# Side-chain replacements in a nanobody against a bacterial transporter

The target is a bacterial transporter, or possibly one domain of it: MTQQQPNNPLHGITLEALLTELVKQYGWEELARRVNINCFKNDPSIKSSLKFLRRTPWARTQVEALYLRLKNGPWHR

The starting nanobody, numbered sequentially rather than by an antibody scheme: EVQLLESGGGEVQPGGSLRLSCAASGFTGYYVADSWYRQAPGKQREWVSTIFNDGSTDYAESVKGRFTISRDNAKNTLYLQMSSLRAEDTAVYYCAKGVGIEDGGEDYLYTYWGQGTLVTVKP

Predicted starting complex, target first:
Amino acid sequence: MTQQQPNNPLHGITLEALLTELVKQYGWEELARRVNINCFKNDPSIKSSLKFLRRTPWARTQVEALYLRLKNGPWHR
Amino acid sequence: EVQLLESGGGEVQPGGSLRLSCAASGFTGYYVADSWYRQAPGKQREWVSTIFNDGSTDYAESVKGRFTISRDNAKNTLYLQMSSLRAEDTAVYYCAKGVGIEDGGEDYLYTYWGQGTLVTVKP
């Protein structure tokens, strides 16, 4: 259970949920093009990607930034 | 305690310039991105601009070429330089900070919001 959830569309979202939404929106192939990490290219899955992202802060940050681009950028049109 | 404090709003003539600031304190976790949003009276909040932890920036089409987002990491302060202001830029401007957090064994992306600063472009 989260301790702080601001009342806005980008308040606390789990890494699993944001990754799931990115995969739903882009698919693995497009996601791999946008974030260049091997777990999106080779036998990708939510489970394996989460495992890698939890251990790899730079990759996690790139995935989180892509999610914010999806929510705040040109795709809101 | 997480705090975002906006400043720099005020009244300005069409074609004028303002610089907004947002000072941040009390954060833990990984910095992901800082953003500006705005809300005009009677309208939905709209995204204005984002600066990411790698320094890359994005802008809403309506403000490209007129607004510049920047950040002073030493002061933990976000800026929005606004120029060529128009009547449609009149709004309350909010800063927002996106932070990756681990809480209770879960990994989250949180967004924290400031209270807003009013920008009025006189007719």
């Amino acid at each position: 259970m989260t301790q702080q959830q601001p009342n806005n569309p980008l308040h606390g979202i789990t890494l699993e949920a944001l990754l799931t939404e990115l995969v739903k929106q882009y698919g693995w192939e497009e996601l791999a093009r946008r974030v260049n990490i091997n777990c999106f290219k080779n036998d990708p899955s939510i489970k394996s990607s989460l495992k890698f992202l939890r251990r790899t802060p730079w990759a996690r940050t790139q995935v989180e930034a892509l999610y914010l681009r999806l929510k705040n950028g040109p795709w809101h049109r | 305690e997480v705090q975002l404090l906006e400043s720099g709003g005020g009244e300005v003539q069409p074609g004028g310039s303002l610089r907004l600031s947002c000072a941040a304190s009390g954060f833990t976790g990984y910095y992901v991105a800082d953003s500006w949003y705005r809300q005009a009276p009677g309208k939905q909040r709209e995204w204005v601009s984002t600066i990411f932890n790698d320094g890359s920036t994005d802008y809403a089409e309506s403000v490209k070429g007129r607004f510049t987002i920047s950040r002073d990491n030493a002061k933990n302060t976000l800026y929005l330089q606004m120029s060529s202001l128009r009547a449609e830029d009149t709004a309350v401007y909010y800063c927002a900070k996106g932070v990756g957090i681990e809480d209770g064994g879960e990994d989250y992306l949180y967004t924290y919001w400031g209270q807003g600063t009013l920008v009025t472009v006189k007719p």

No binding measurements enter this account; every structure and outcome is predicted.

## Step 1: tyrosine 112 to glutamine

The binder's Tyr112, in CDR3, has no lasting contact with the target. Carrying glutamine here, the modelled complex appears far less stable than the starting design, which remains the baseline. The variant cannot be placed reliably on the target, so contacts do not explain the loss. The ring may help support the loop.

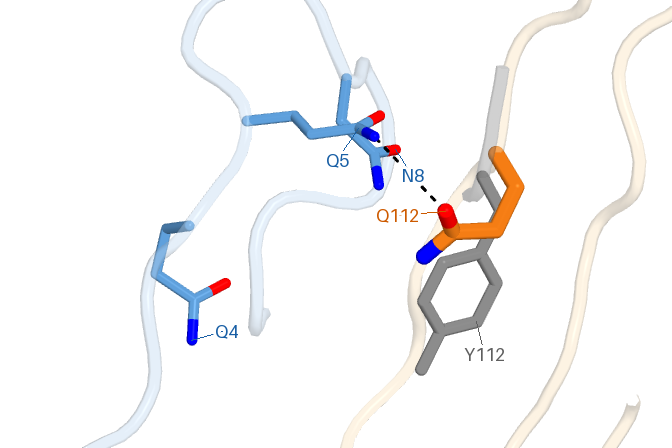
Tyrosine 112 (gray) to glutamine (orange), with target residues Gln4, Gln5 and Asn8 in blue. The close-ups each come from a single predicted structure, whose polar contacts are dashed; the description keeps to bonds found in a majority of the models.

## Step 2: aspartate 103 to tyrosine

Asp103, in CDR3, only grazes the target's Met1. With tyrosine, the binder is expected to bind more tightly, and this variant becomes the baseline. The binder shifts, Tyr103 rests against target Pro9, and its Tyr110 gains a hydrogen bond to the backbone of target Asn8. Aromatic rings pair well with proline, although the benefit may also come from the repositioning.

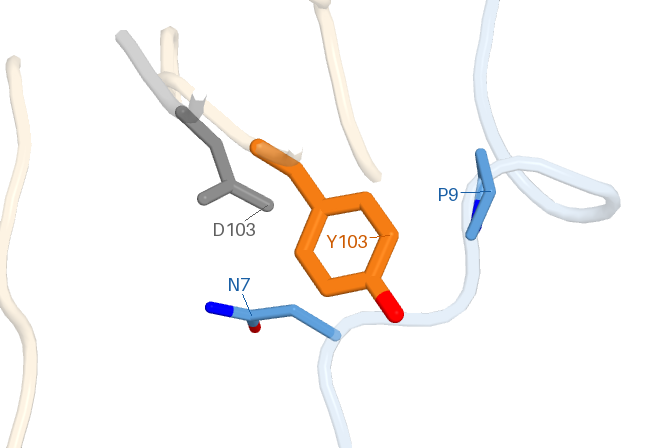
Aspartate 103 to tyrosine near target Asn7 and Pro9, with the old binder overlaid on the new pose.

## Step 3: tyrosine 110 to phenylalanine

Tyr110, in CDR3, hydrogen-bonds to the target backbone at Pro6 and Asn8 and lies against Asn8, His11 and Gly12. If the binder takes phenylalanine here, the complex is predicted to form less readily, so tyrosine stays. In a shifted pose, Phe110 touches only Gly12. The missing hydroxyl, and the hydrogen bonds lost with it, probably account for the decline.

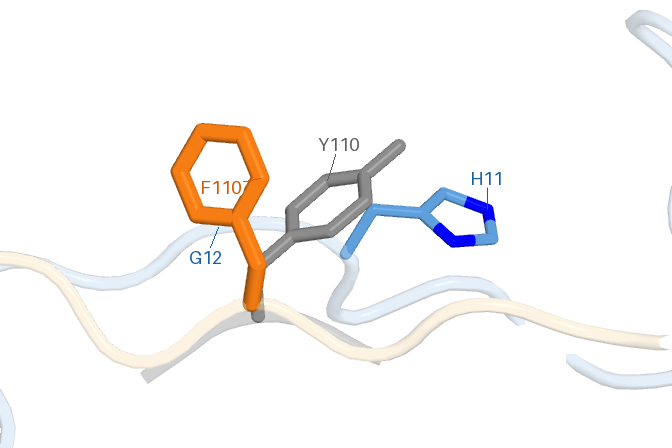
Tyrosine 110 to phenylalanine near target His11 and Gly12, with the old binder overlaid on the new pose.

## Step 4: phenylalanine 52 to tyrosine

Phe52, in CDR2, sits against Ala65 and Arg69 on a target helix. Set against the baseline, the tyrosine variant is judged far worse in predicted binding and is dropped. No dependable bound arrangement emerges. One possibility is that the ring fits too closely against the helix to accommodate a hydroxyl.

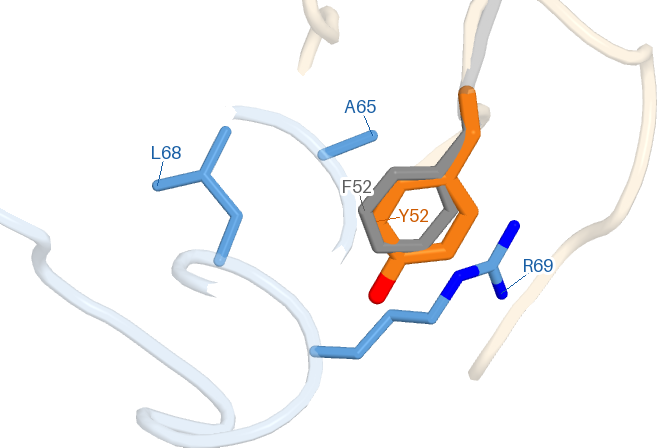
Phenylalanine 52 to tyrosine, overlaid on the earlier pose beside target Ala65, Leu68 and Arg69.

## Step 5: tyrosine 110 to histidine

Histidine replaces the CDR3 tyrosine that bonds to the backbone of target Pro6 and Asn8. With this replacement, computed binding comes out far weaker than for the baseline, which is kept. His110 touches only target Pro9. Although polar, its smaller ring probably cannot reach the backbone groups that tyrosine engages.

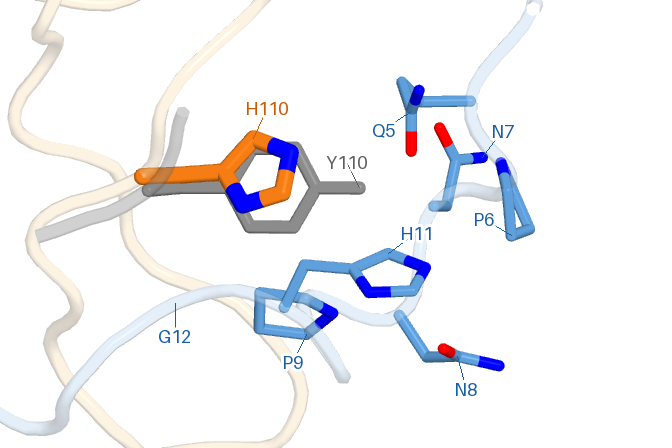
Tyrosine 110 to histidine, with target residues including Pro6, Asn8, Pro9 and Gly12.

## Step 6: valine 32 to aspartate

Val32, in CDR1, nestles against the target's helical Glu64, Ala65 and Leu68. Calculations indicate that aspartate strongly disfavors complex formation, and valine is retained. The variant's position on the target is uncertain. A carboxylate here would plausibly be repelled by Glu64 and poorly hydrated beside two nonpolar side chains.

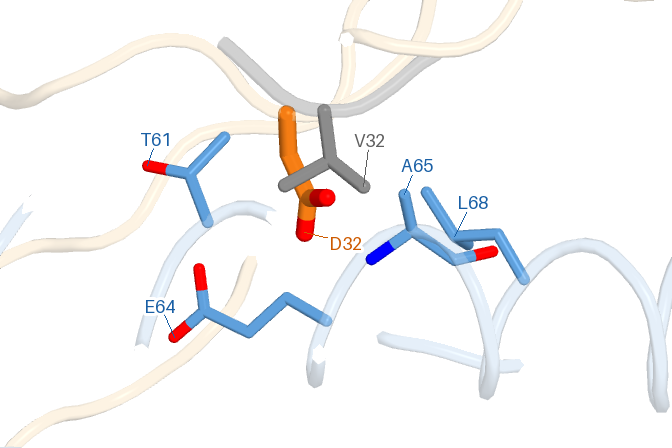
Valine 32 to aspartate beside target Thr61, Glu64, Ala65 and Leu68.

## Step 7: glycine 100 to asparagine

Gly100, in CDR3, makes only glancing contact with target Arg60 and Glu64. Carrying asparagine, the modelled complex appears less stable than the baseline, so the replacement is set aside. Asn100 presses against both residues and hydrogen-bonds to Glu64, but the binder moves. The amide may be too bulky to fit without disturbing its surroundings.

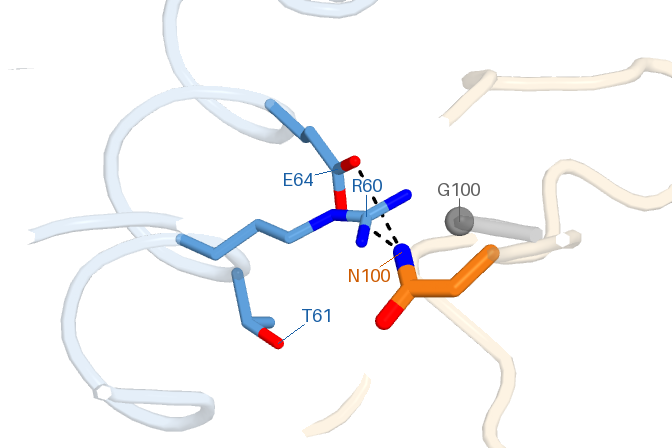
Glycine 100 to asparagine beside target Arg60, Thr61 and Glu64.

## Step 8: tyrosine 103 to proline

The binder's Tyr103 leans on target Pro9. With proline in its place, the binder is expected to bind far less tightly, and the baseline stands. No trustworthy pose is obtained. Proline removes a backbone NH and restricts the chain, so it may distort CDR3 in addition to removing the aromatic ring.

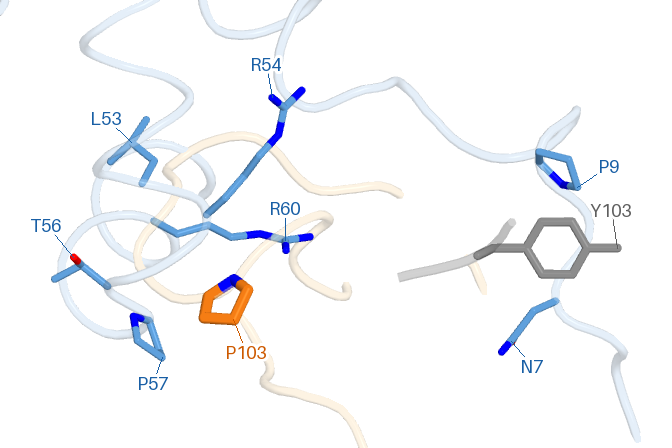
Tyrosine 103 to proline, overlaid on the earlier pose with target residues including Pro9, Arg54 and Arg60.

## Step 9: isoleucine 101 to tyrosine

Ile101, in CDR3, hydrogen-bonds through its backbone to target Arg60. If it becomes tyrosine, the complex is predicted to form less readily, so isoleucine remains. Tyr101 merely brushes target Asn8, Pro9 and Gly12. The pose changes, and the binder's Tyr108 and Tyr110 lose hydrogen bonds to target Arg60 and Asn8, respectively. The larger ring seems to displace the loop.

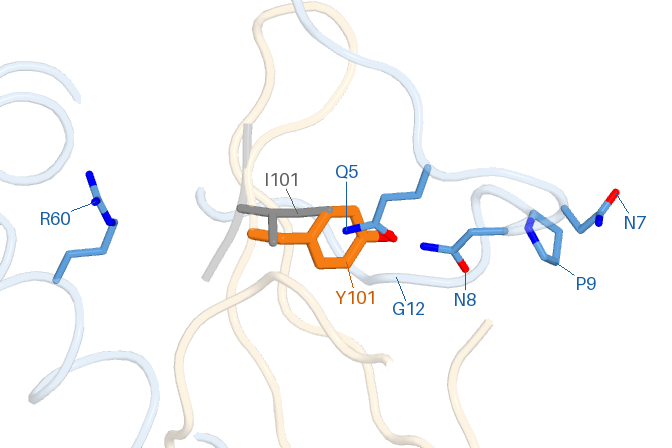
Isoleucine 101 to tyrosine, with target residues including Asn8, Pro9, Gly12 and Arg60.

## Step 10: glycine 100 to serine

Serine replaces the CDR3 glycine that skims target Arg60 and Glu64. Compared with the baseline, this variant is judged better in predicted binding and is carried forward. Ser100 hydrogen-bonds to both residues, while the binder's Tyr30 and Val32 gain contact with target Thr61.

A hydroxyl can both donate and accept, and serine is probably small enough to fit where asparagine is not. The gain comes even though binder Ile101 and Tyr108 lose their backbone bonds to Arg60, and Tyr110 its bond to target Asn8.

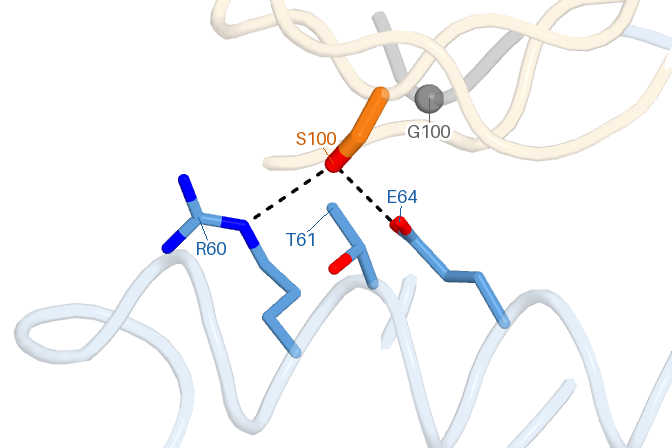
Glycine 100 to serine beside target Arg60, Thr61 and Glu64.

## Step 11: tyrosine 110 to phenylalanine alongside Ser100

In the present baseline, the binder's Tyr110 simply lies against target Gly12. With phenylalanine, computed binding comes out about equal, and the baseline keeps tyrosine. Phe110 preserves the Gly12 contact. The contrast with step 3 suggests that the hydroxyl matters only when the pose gives it a steady partner.

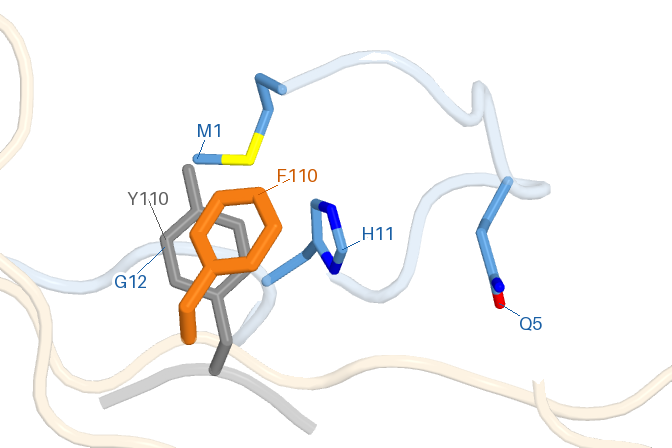
Tyrosine 110 to phenylalanine, with target Met1, Gln5, His11 and Gly12.

## Step 12: phenylalanine 52 to leucine

Phe52 of CDR2 now covers target Ala65, Leu68 and Arg69. Calculations indicate that leucine strongly disfavors the complex, so phenylalanine stays. Leu52 meets target Thr61 instead, and as the binder shifts its Tyr30 leaves target Pro57 and Thr61. Together with step 4, this suggests that the helix calls for a flat ring with no polar tip.

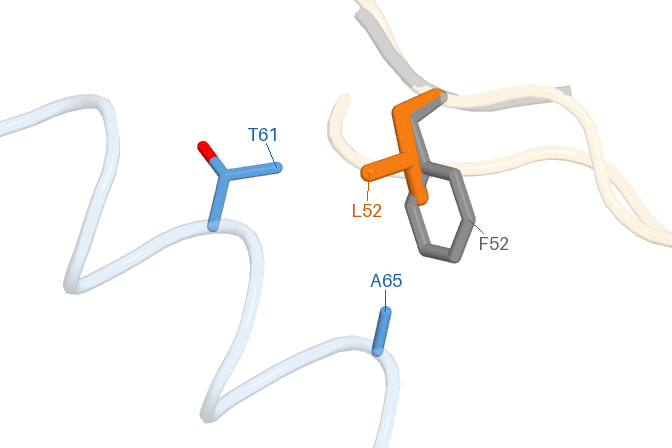
Phenylalanine 52 to leucine near target Thr61 and Ala65, with the old binder overlaid on the new pose.

## Step 13: tyrosine 31 to glutamine

Tyr31, in CDR1, scarcely reaches target Thr61. Carrying glutamine, the modelled complex appears about as stable as the baseline, which is unchanged. Gln31 has no persistent partner on the target. The position probably contributes little to recognition, despite lying between two residues that make contact.

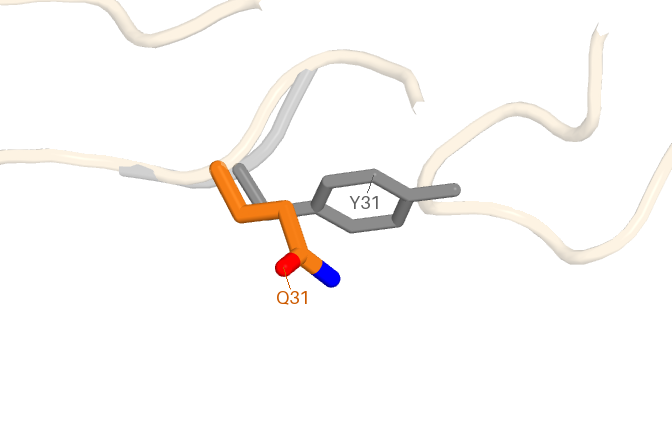
Tyrosine 31 to glutamine, with no target residue near enough to be drawn.

## Step 14: glycine 98 to tyrosine

Gly98, near the start of CDR3, makes no consistent contact with the target. With tyrosine, the binder is expected to bind more tightly, and the variant becomes the baseline. Tyr98 settles against target Leu68, although binder Tyr30 loses touch with target Thr61. The ring likely covers nonpolar surface that glycine leaves open.

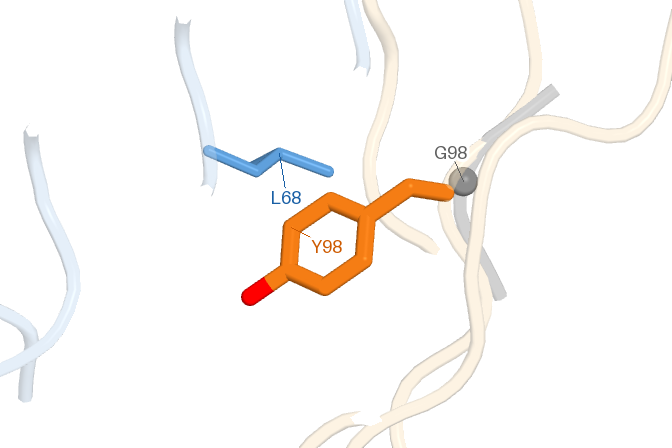
Glycine 98 to tyrosine beside target Leu68.

## Step 15: tyrosine 98 to valine

The binder's Tyr98 rests on target Leu68. If valine takes its place, the complex is predicted to form less readily, so tyrosine is retained. Val98 still touches Leu68, but binder Asp107 loses its salt bridge to target Arg60. The shorter, branched side chain may cover the leucine less fully or support CDR3 less well.

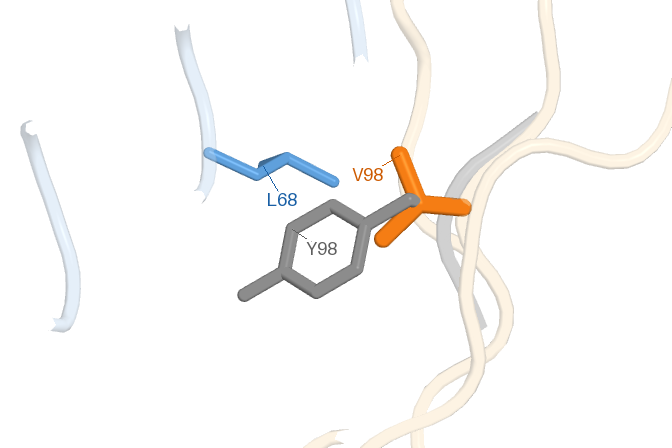
Tyrosine 98 to valine beside target Leu68.

## Step 16: tyrosine 103 to aspartate

Tyr103, still against target Pro9, returns to the binder's starting residue. Weighed against the baseline, the aspartate variant is judged roughly equivalent in predicted binding, and tyrosine stays. Asp103 holds no regular contact, while binder Asp58 gains a salt bridge to target Arg69. That bridge may compensate, or the ring may matter less once Tyr98 and Ser100 are present.

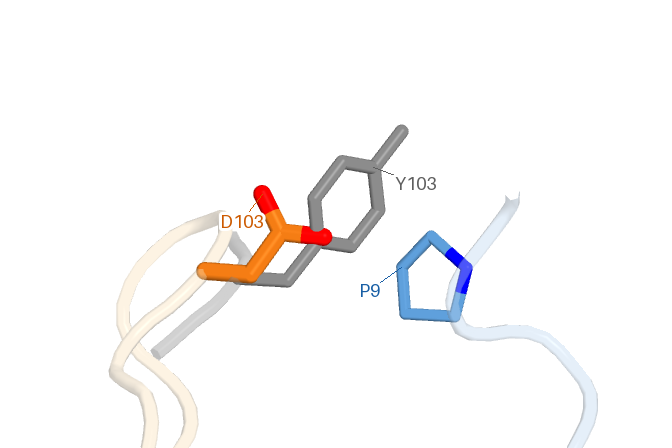
Tyrosine 103 to aspartate beside target Pro9.

## The resulting design

The highest-ranked design carries glycine 98 to tyrosine, glycine 100 to serine and aspartate 103 to tyrosine. Its predicted binding is far better than that of the start, and its interface is modelled with confidence.

Its sequence is: EVQLLESGGGEVQPGGSLRLSCAASGFTGYYVADSWYRQAPGKQREWVSTIFNDGSTDYAESVKGRFTISRDNAKNTLYLQMSSLRAEDTAVYYCAKYVSIEYGGEDYLYTYWGQGTLVTVKP

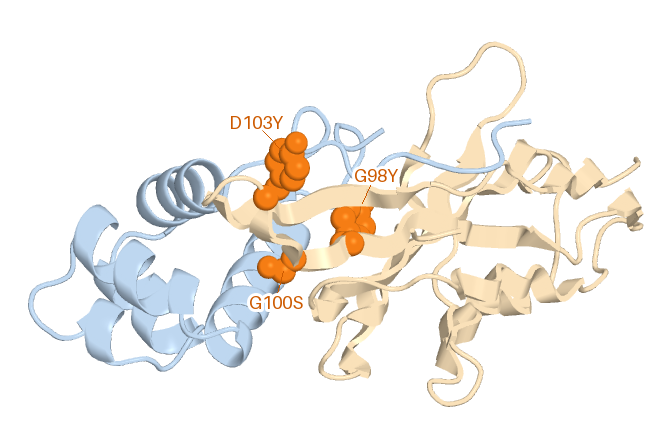
The final complex, with the target pale blue, the binder pale orange and side chains that differ from the start as orange spheres.

## What the target wants from a binder

Along the target's helix at Ala65 and Leu68, the predictions favor closely fitted nonpolar surfaces, supplied by the binder's Val32, Phe52 and the ring of Tyr98. Beside target Arg60 and Glu64, they favor a small hydrogen-bonding side chain, serine, at binder position 100.

The binder's Asp107 and Leu109 also anchor the modelled interface, though neither is varied. They pair backbone to backbone with target Leu15 and Ile13, respectively. Asp107 forms salt bridges with target Arg54 and Arg60, and Leu109 lies among target Leu18, Tyr67 and Leu68.

Near the target's N-terminal loop, the predictions favor aromatic residues on the binder. Position 112 prefers tyrosine, which hydrogen-bonds to target Asn7 in the final model. Position 110 suits tyrosine and tolerates phenylalanine once Ser100 is present, while the advantage of Tyr103 depends on the rest of the design.

The predictions argue against a negative charge at binder position 32, an added hydroxyl or a lost ring at 52, and valine in place of tyrosine at 98. They also disfavor asparagine at 100, tyrosine at 101, proline at 103, histidine at 110 and glutamine at 112.